The target was a thioredoxin-dependent peroxiredoxin: MPCKKKSTKKEEPWKAPEFCLPDSEGNTHCLKDYLKKGWVVLYFYPKANTSGCTKEAIGFTQLKDEFEKLGATIIGVSPDKPEKIKKFIEDHDLKILLLSDTEKEVLKEYGAWGKKKNYGREYEGVIRSTFIISPDGMVVKSWKNVKVKGHMEKVLETLKKLVEEYEG

The starting design was an 80-residue minibinder: QTLKERLKIKDEFLKNTLKAMYEYYKNNDKPKKELKKKLAIIRKFIKKQRKEAKKVDDEEIIELRREVFLYYWKLKKLLD

Backbone model:
């Protein structure tokens, strides 16, 4: 009998796993370098150029300036190869940083890769997730099994509260 | 003293102070009003140290800052 975690309590901060991943052009980006600049909103999405992933990336792009005013960088990660991410960016004029995790190591370290069911069959895939990471490298808020509608605005609202609480 | 050495000493002192405060206040019988005042002062000091720590790339200092953040968060939770 599965026992779902109740999400009524704030989670205790935990150390954000470090990573370095390529962007759509093959340039390497490391989490630690963005944390030196401020906060990071890190999200994981299943597959470039699908409906939910497109809405999510467009939504974050539309809110990019609001996140930057709070000192935050938005980073999206999927197992897509850089070439597919490049087309995704171009097709939708995306303005956020998108990185390729073809080996799924970062996805697994963040718990964004796991068992899913489709028509009663189990398979492994990306669990749509979002993490707010403080400049000190601590995850202070996470969302798992994200439903895209309204999510990007919810992340922005939550980040505003966290920045006020921790940086005043 | 080098910048790294000064930052290490200050962050270690801050970590130890927050840890000792957590052990003292985690008992719900303690007055929360004084904790709130102390945390306001400590938050200003944490901000100052974070600004200075951006100038160095030292793994030990990074880990100390994580512990400072964790114990600050734990203390804030006691006010909820």
């Amino acid at each position: 009998m599965p026992c779902k975690k109740k999400s009524t309590k704030k989670e205790e901060p935990w150390k954000a796993p470090e990573f370095c991943l390529p962007d759509s052009e093959g340039n390497t980006h490391c989490l630690k370098d963005y944390l030196k600049k401020g906060w990071v909103v890190l999200y994981f999405y299943p597959k470039a150029n699908t409906s939910g992933c497109t809405k999510e990336a467009i939504g974050f792009t539309q809110l990019k300036d609001e996140f930057e005013k709070l000192g935050a960088t938005i980073i999206g990660v999927s197992p897509d190869k850089p070439e597919k991410i490049k087309k995704f960016i171009e097709d939708h004029d995306l303005k956020i940083l998108l990185l390729s995790d073809t080996e799924k190591e970062v996805l697994k370290e963040y718990g964004a890769w796991g068992k899913k069911k489709n028509y009663g069959r189990e398979y492994e895939g990306v669990i749509r997730s979002t993490f707010i990471i403080s400049p000190d490298g601590m995850v202070v808020k996470s969302w798992k099994n994200v439903k895209v509608k309204g999510h990007m605005e919810k992340v922005l609202e939550t980040l505003k509260k966290l920045v006020e609480e921790y940086e005043g | 003293q080098t910048l790294k050495e000064r930052l290490k000493i200050k962050d270690e002192f801050l970590k130890n102070t927050l840890k000792a405060m957590y052990e003292y206040y985690k008992n719900n019988d303690k007055p929360k009003k004084e904790l709130k005042k102390k945390l306001a002062i400590i938050r200003k000091f944490i901000k100052k140290q974070r600004k200075e720590a951006k100038k160095v790339d030292d793994e030990e200092i990074i880990e100390l800052r994580r512990e400072v953040f964790l114990y600050y968060w734990k203390l804030k939770k006691l006010l909820d």

The site combined an early loop of the target (K10 to A16), helical residues around K32 and K36, a strand-and-turn patch from S134 to V140, and the C-terminal end, E165 to G168. The binder met it with its second and third helices and the loop between them. Binding was never measured: every structure and outcome here is a computational prediction.

The first design made the mutation W73->V in helix 3, where the tryptophan lay against target E11, E12, P13 and Y166 and hydrogen-bonded to Y166. Predicted binding was severely impaired relative to the starting design, which served as the baseline. The variant could not be placed reliably, probably because valine left much of the indole's space empty.

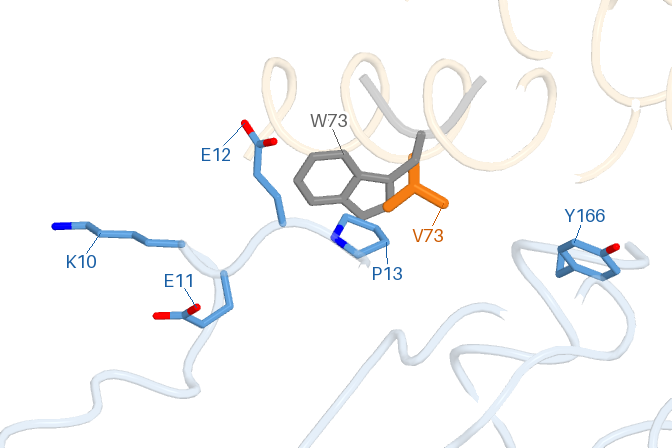
W73->V beside target E11, E12, P13 and Y166, with the old side chain gray, the new one orange and target residues blue. Dashes in these pictures mark polar contacts in a single prediction; the text counts only contacts that most of the models share.

Consider E63->G with K77->E, at helix 3 residues that only grazed target K15 and K10, respectively. The pair tended to worsen predicted binding and left the pose uncertain. Glycine can destabilize a helix, but neither mutation's share was isolated.

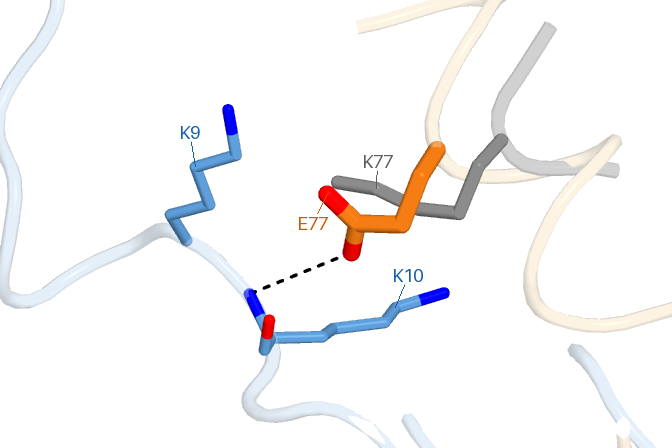
K77->E with target K9 and K10.

R50->I replaced a helix 2 arginine that rested on target P135 and formed salt bridges with D136 and E167. The variant's affinity was estimated to be far below the baseline's. No dependable pose emerged, but a short hydrocarbon could hardly have satisfied those carboxylates.

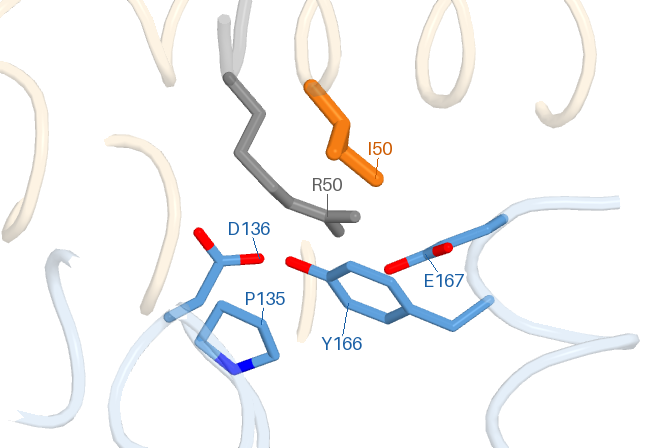
R50->I with target P135, D136, Y166 and E167.

D57->E and R65->K altered the binder's loop aspartate, paired with target K36, and a helix 3 arginine paired with target D136. Predicted binding was badly impaired, with no settled pose. Both charges were conserved, so reach or hydrogen-bonding geometry may have mattered at one position or both.

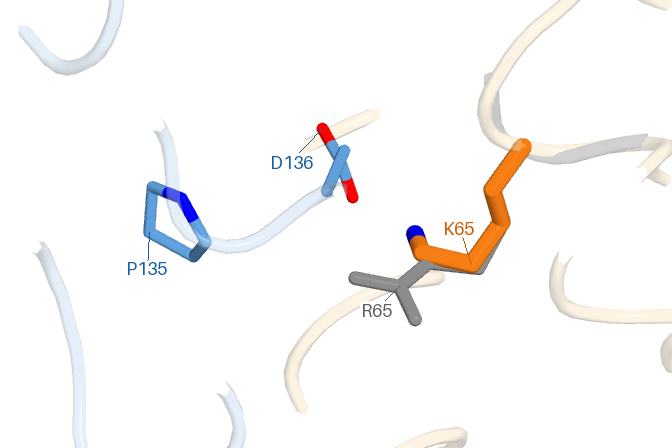
R65->K, superimposed on the baseline pose, with target P135 and D136.

The next design combined K47->N and W73->L. The helix 2 lysine had lain along target E167 and bonded to its backbone, while the tryptophan covered P13 and its neighbors. Together they worsened predicted binding sharply. The pose was unresolved, and either shorter side chain could have fallen short of its partners.

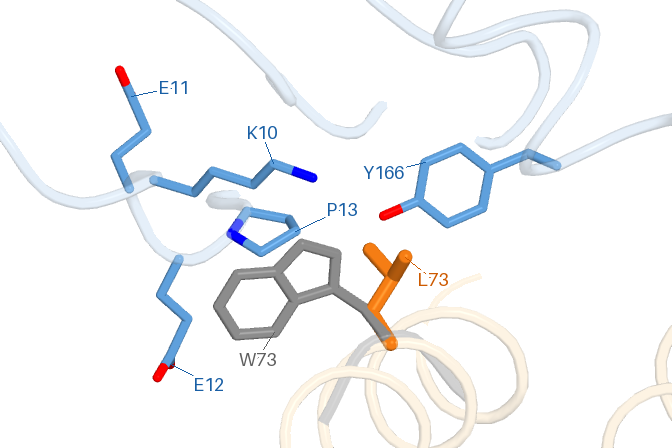
W73->L, overlaid on the baseline pose, with target E11, E12, P13 and Y166.

D57->Q, K74->H and K76->F changed residues that paired with target K36, paired with E12 and leaned on E165, respectively. Affinity was estimated to be lower than the baseline's, and the placement was unreliable. Each mutation removed a charge facing an opposite one, a plausible collective cost.

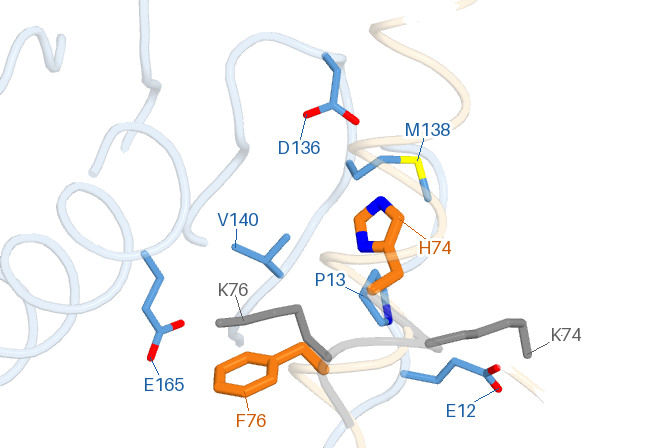
K74->H and K76->F with target E12, P13, D136, M138, V140 and E165.

W73->Y put another aromatic in place of the indole between target P13 and Y166. Binding was predicted to be impaired, though less than with valine. No convincing pose resulted, but the smaller ring may have replaced only part of the packing.

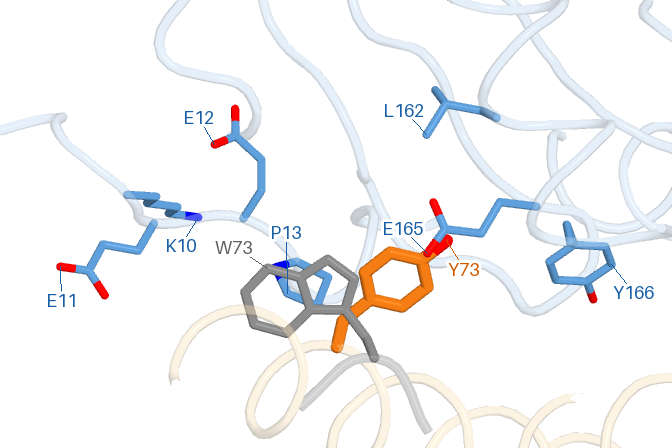
W73->Y with target E11, E12, P13, E165 and Y166.

Take R43->Y, at a helix 2 arginine that hydrogen-bonded to the backbone of target E165. It tended to weaken modelled binding and left the binder's position in doubt. A neutral ring presumably suited the acidic C-terminus less than a flexible cation did.

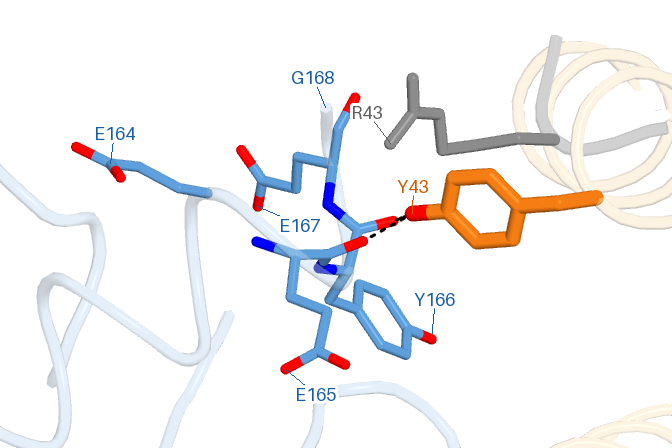
R43->Y with target E164 through G168.

R50->H changed the arginine spanning target D136 and E167. The estimated affinity fell below the baseline's, without a trustworthy pose. Histidine is short and mostly uncharged, so, like isoleucine, it probably could not bridge the acids.

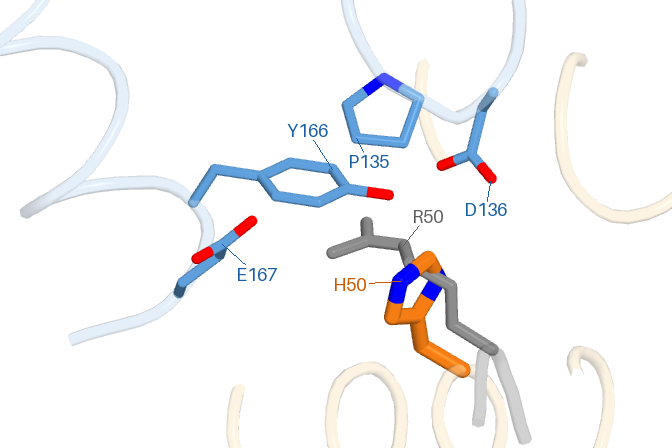
R50->H with target P135, D136, Y166 and E167.

K54->V and I62->F came together. The helix 2 lysine had just brushed target K36, and the helix 3 isoleucine had no consistent partner. Predicted binding improved, and this design became the baseline. V54 now packed against K36, and F62 against the D136–G137 turn. Binder E59 gained a salt bridge to target K32, while R43 lost its bond to the E165 backbone. Removing a positive charge near K36 and covering the turn could both have helped.

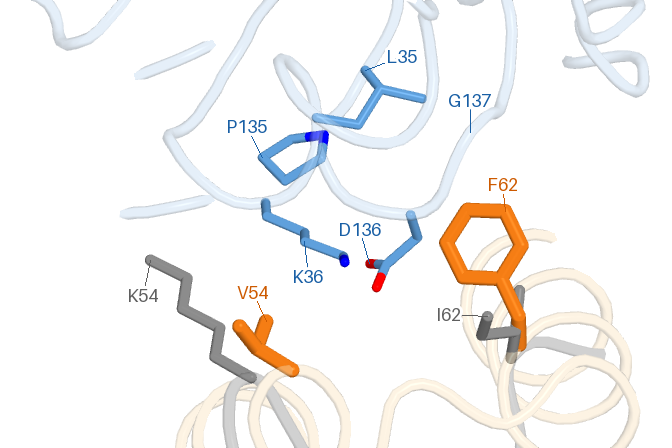
I62->F and K54->V with target L35, K36, P135, D136 and G137.

D57->W replaced the loop aspartate, which now paired with both target K32 and K36. It tended to worsen predicted binding. The tryptophan lay against both lysines but could not offset their charge, the likely problem. The E59–K32 bridge also disappeared, as did the packing of binder F69 on D136 and Y72 on Y166.

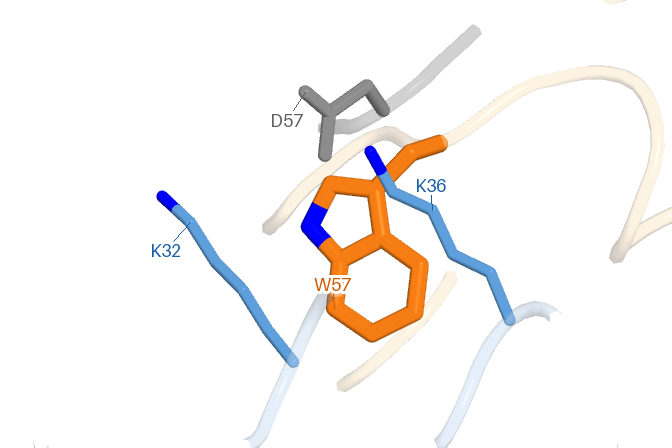
D57->W with target K32 and K36.

Another design carried F62->W, R66->M and D80->E. F62 had covered the target's turn, R66 lay on M138 and the like-charged K15, and the terminal D80 paired with K10. Affinity was estimated to be close to the baseline's, and the mutations were not kept. W62 touched K32 and D136, M66 retained the packing without the repulsion, and E80 kept its bridge but approached the acidic E165. Gains and losses may have cancelled.

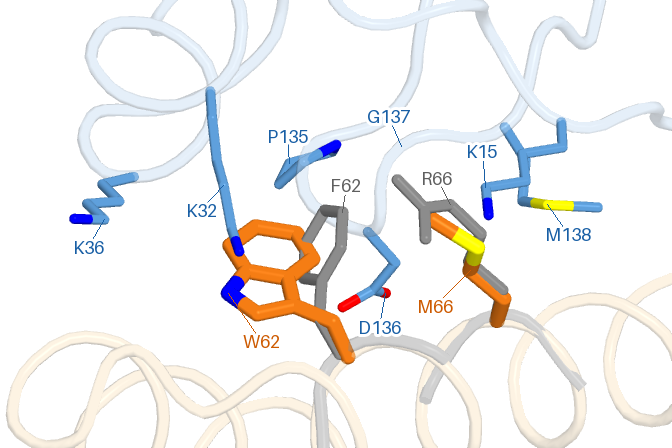
R66->M and F62->W with target K15, K32, K36, D136, G137 and M138.

R43->H changed an arginine that, in this baseline, lay against target Y166 and E167 and bonded to their backbone. Binding was predicted to suffer. Histidine kept only the Y166 packing, and although binder R66 gained a bond to the A16 backbone, R50 lost E167, L70 lost E12 and Y72 lost Y166. As with tyrosine, a ring seemed a poor substitute for a long cation.

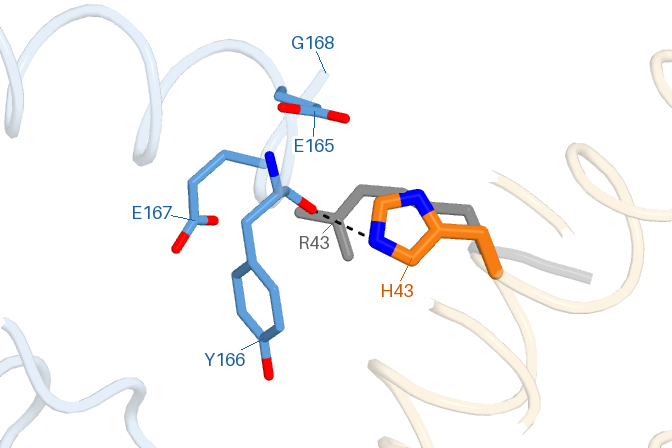
R43->H with target E165 through G168.

Consider K77->Q, near the end of helix 3, where the lysine only skimmed target K10. It tended to improve predicted binding and was carried forward. Glutamine made equally little contact, and binder W73 lost its hydrogen bond to Y166, so the contacts did not explain the gain. Relief of lysine–lysine repulsion was possible, though the earlier glutamate, confounded by E63->G, offered no confirmation.

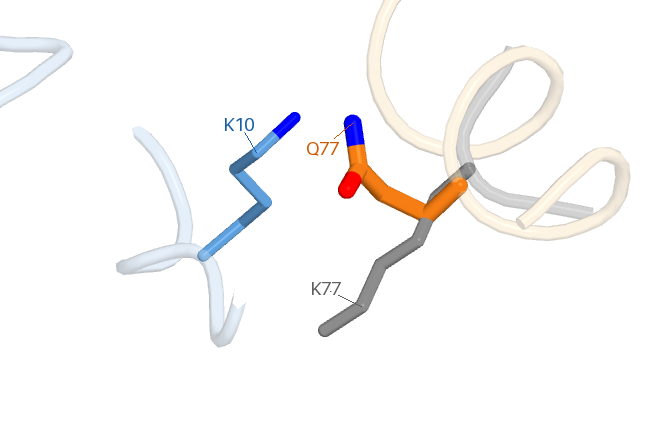
K77->Q with target K10.

R43->K exchanged an arginine that was now bonded to the target's E165 backbone and resting on Y166 and E167. Affinity was estimated to be higher than the baseline's, and the lysine was retained. It kept the backbone bond and Y166 packing but not the E167 contact. Unlike the rings, it preserved charge and flexibility, although its advantage over arginine was unclear.

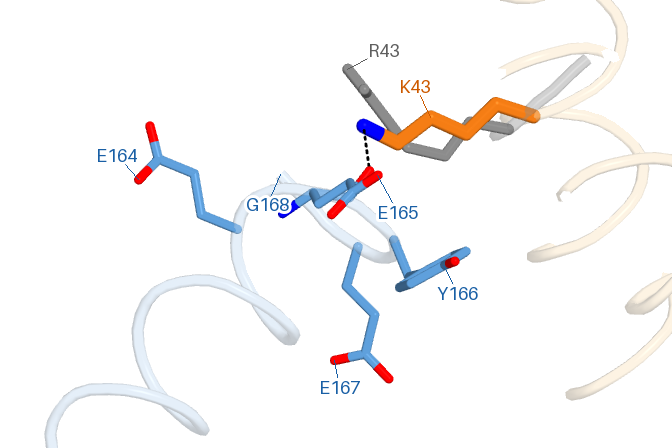
R43->K with target E164 through G168.

W73->V was then tried on the updated baseline, where the tryptophan lay on target E12 and P13. Predicted binding was again heavily impaired. Valine touched P13 and Y166, and binder R66 gained contacts with A16 and G137, but neither position 73 nor L70 still reached E12. That stretch of the target loop was probably left poorly covered.

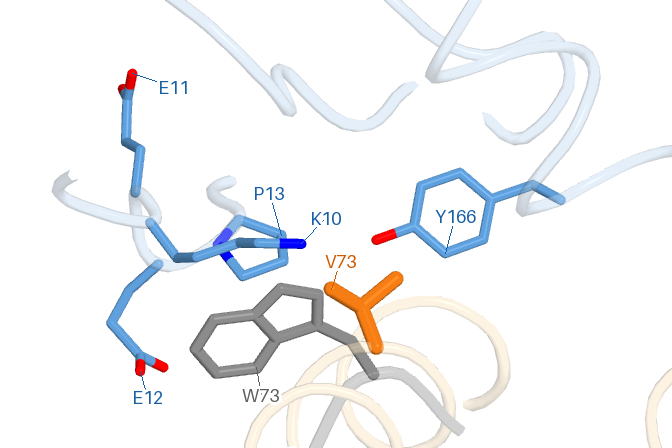
W73->V with target K10 through P13 and Y166.

L70->Y, W73->V and D80->N were made together, where L70 had touched target E12, W73 had covered E12 and P13, and D80 had grazed K10. The combination improved predicted binding and became the baseline. Y70 hydrogen-bonded to E12 and packed against E12, P13 and M138, V73 sat on P13 and Y166, and N80 bonded to E165. Binder K43, R50 and R65 added contacts with G168, D136 and P135, respectively. R66 escaped the repulsion from K15, while F69 gave up P13 and V140.

Since valine alone had been so costly on the same baseline, its companions evidently compensated. Most plausibly Y70 supplied the aromatic cover lost one helical turn away, but its effect was not separated from that of N80.

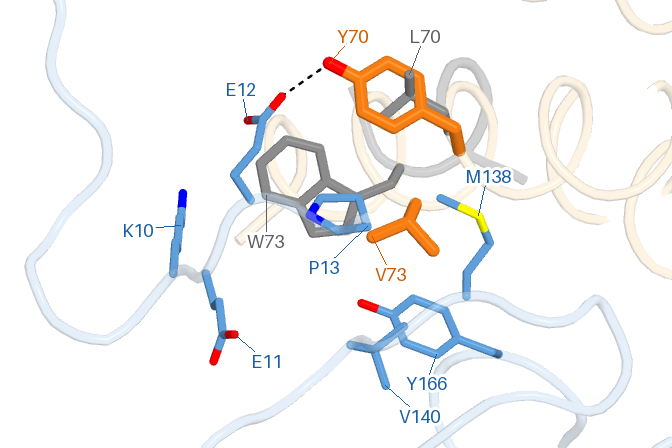
W73->V and L70->Y with target E12, P13, M138, V140 and Y166.

E63->Q neutralized a helix 3 glutamate that by now formed a salt bridge with target K15. Affinity was estimated to be much lower than the baseline's. Glutamine found no lasting partner, and the K43–G168 bond and the packing of R50 on D136 and R66 on M138 were lost. With size almost unchanged, charge was the likely cause, consistent with the earlier setback involving glycine.

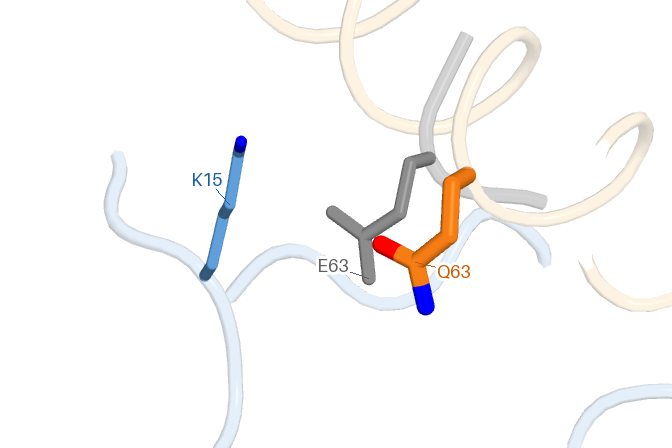
E63->Q with target K15.

The best design overall carried R43->K, K54->V, I62->F, L70->Y, W73->V, K77->Q and D80->N. It had a confidently modelled interface and was predicted to bind far better than the start: QTLKERLKIKDEFLKNTLKAMYEYYKNNDKPKKELKKKLAIIKKFIKKQRKEAVKVDDEEIFELRREVFYYYVKLKQLLN

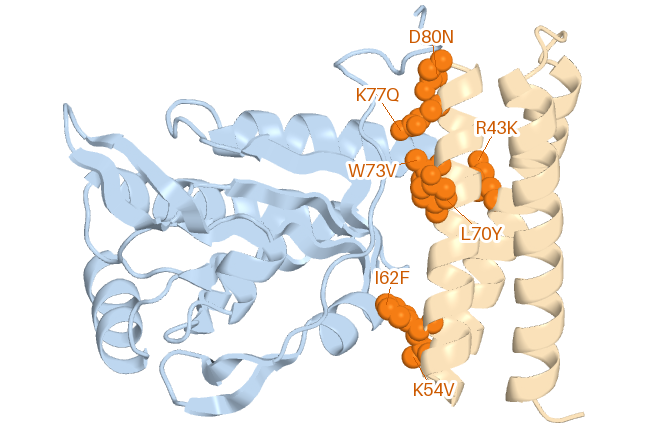
The final complex, with the target pale blue, the binder pale orange and the side chains that differ from the start as orange spheres.

For this target, the predictions favored a central patch of nonpolar and aromatic side chains surrounded by matched charges. Binder F69, never mutated, lay on target M138 and Y166, with Y72 also on Y166 and F62 over the D136–G137 turn. The E12–P13 loop appeared to need a large aromatic, either W73 or, in the best combination, Y70 beside a small V73.

Around that patch, the predictions favored long cations facing the target's acidic groups, especially arginine at binder position 50 and lysine at 43. K47, R65, K74 and K76 fitted the same pattern but were changed only in combinations. Acids were preferred at 57 and 63, opposite target K36 and K15, while uncharged residues at 54, 77 and 80 featured in the predicted gains. The changes to avoid were rings at 43, short or neutral side chains at 50, loss of charge at 57 or 63, and shrinking 73 without covering the loop from elsewhere.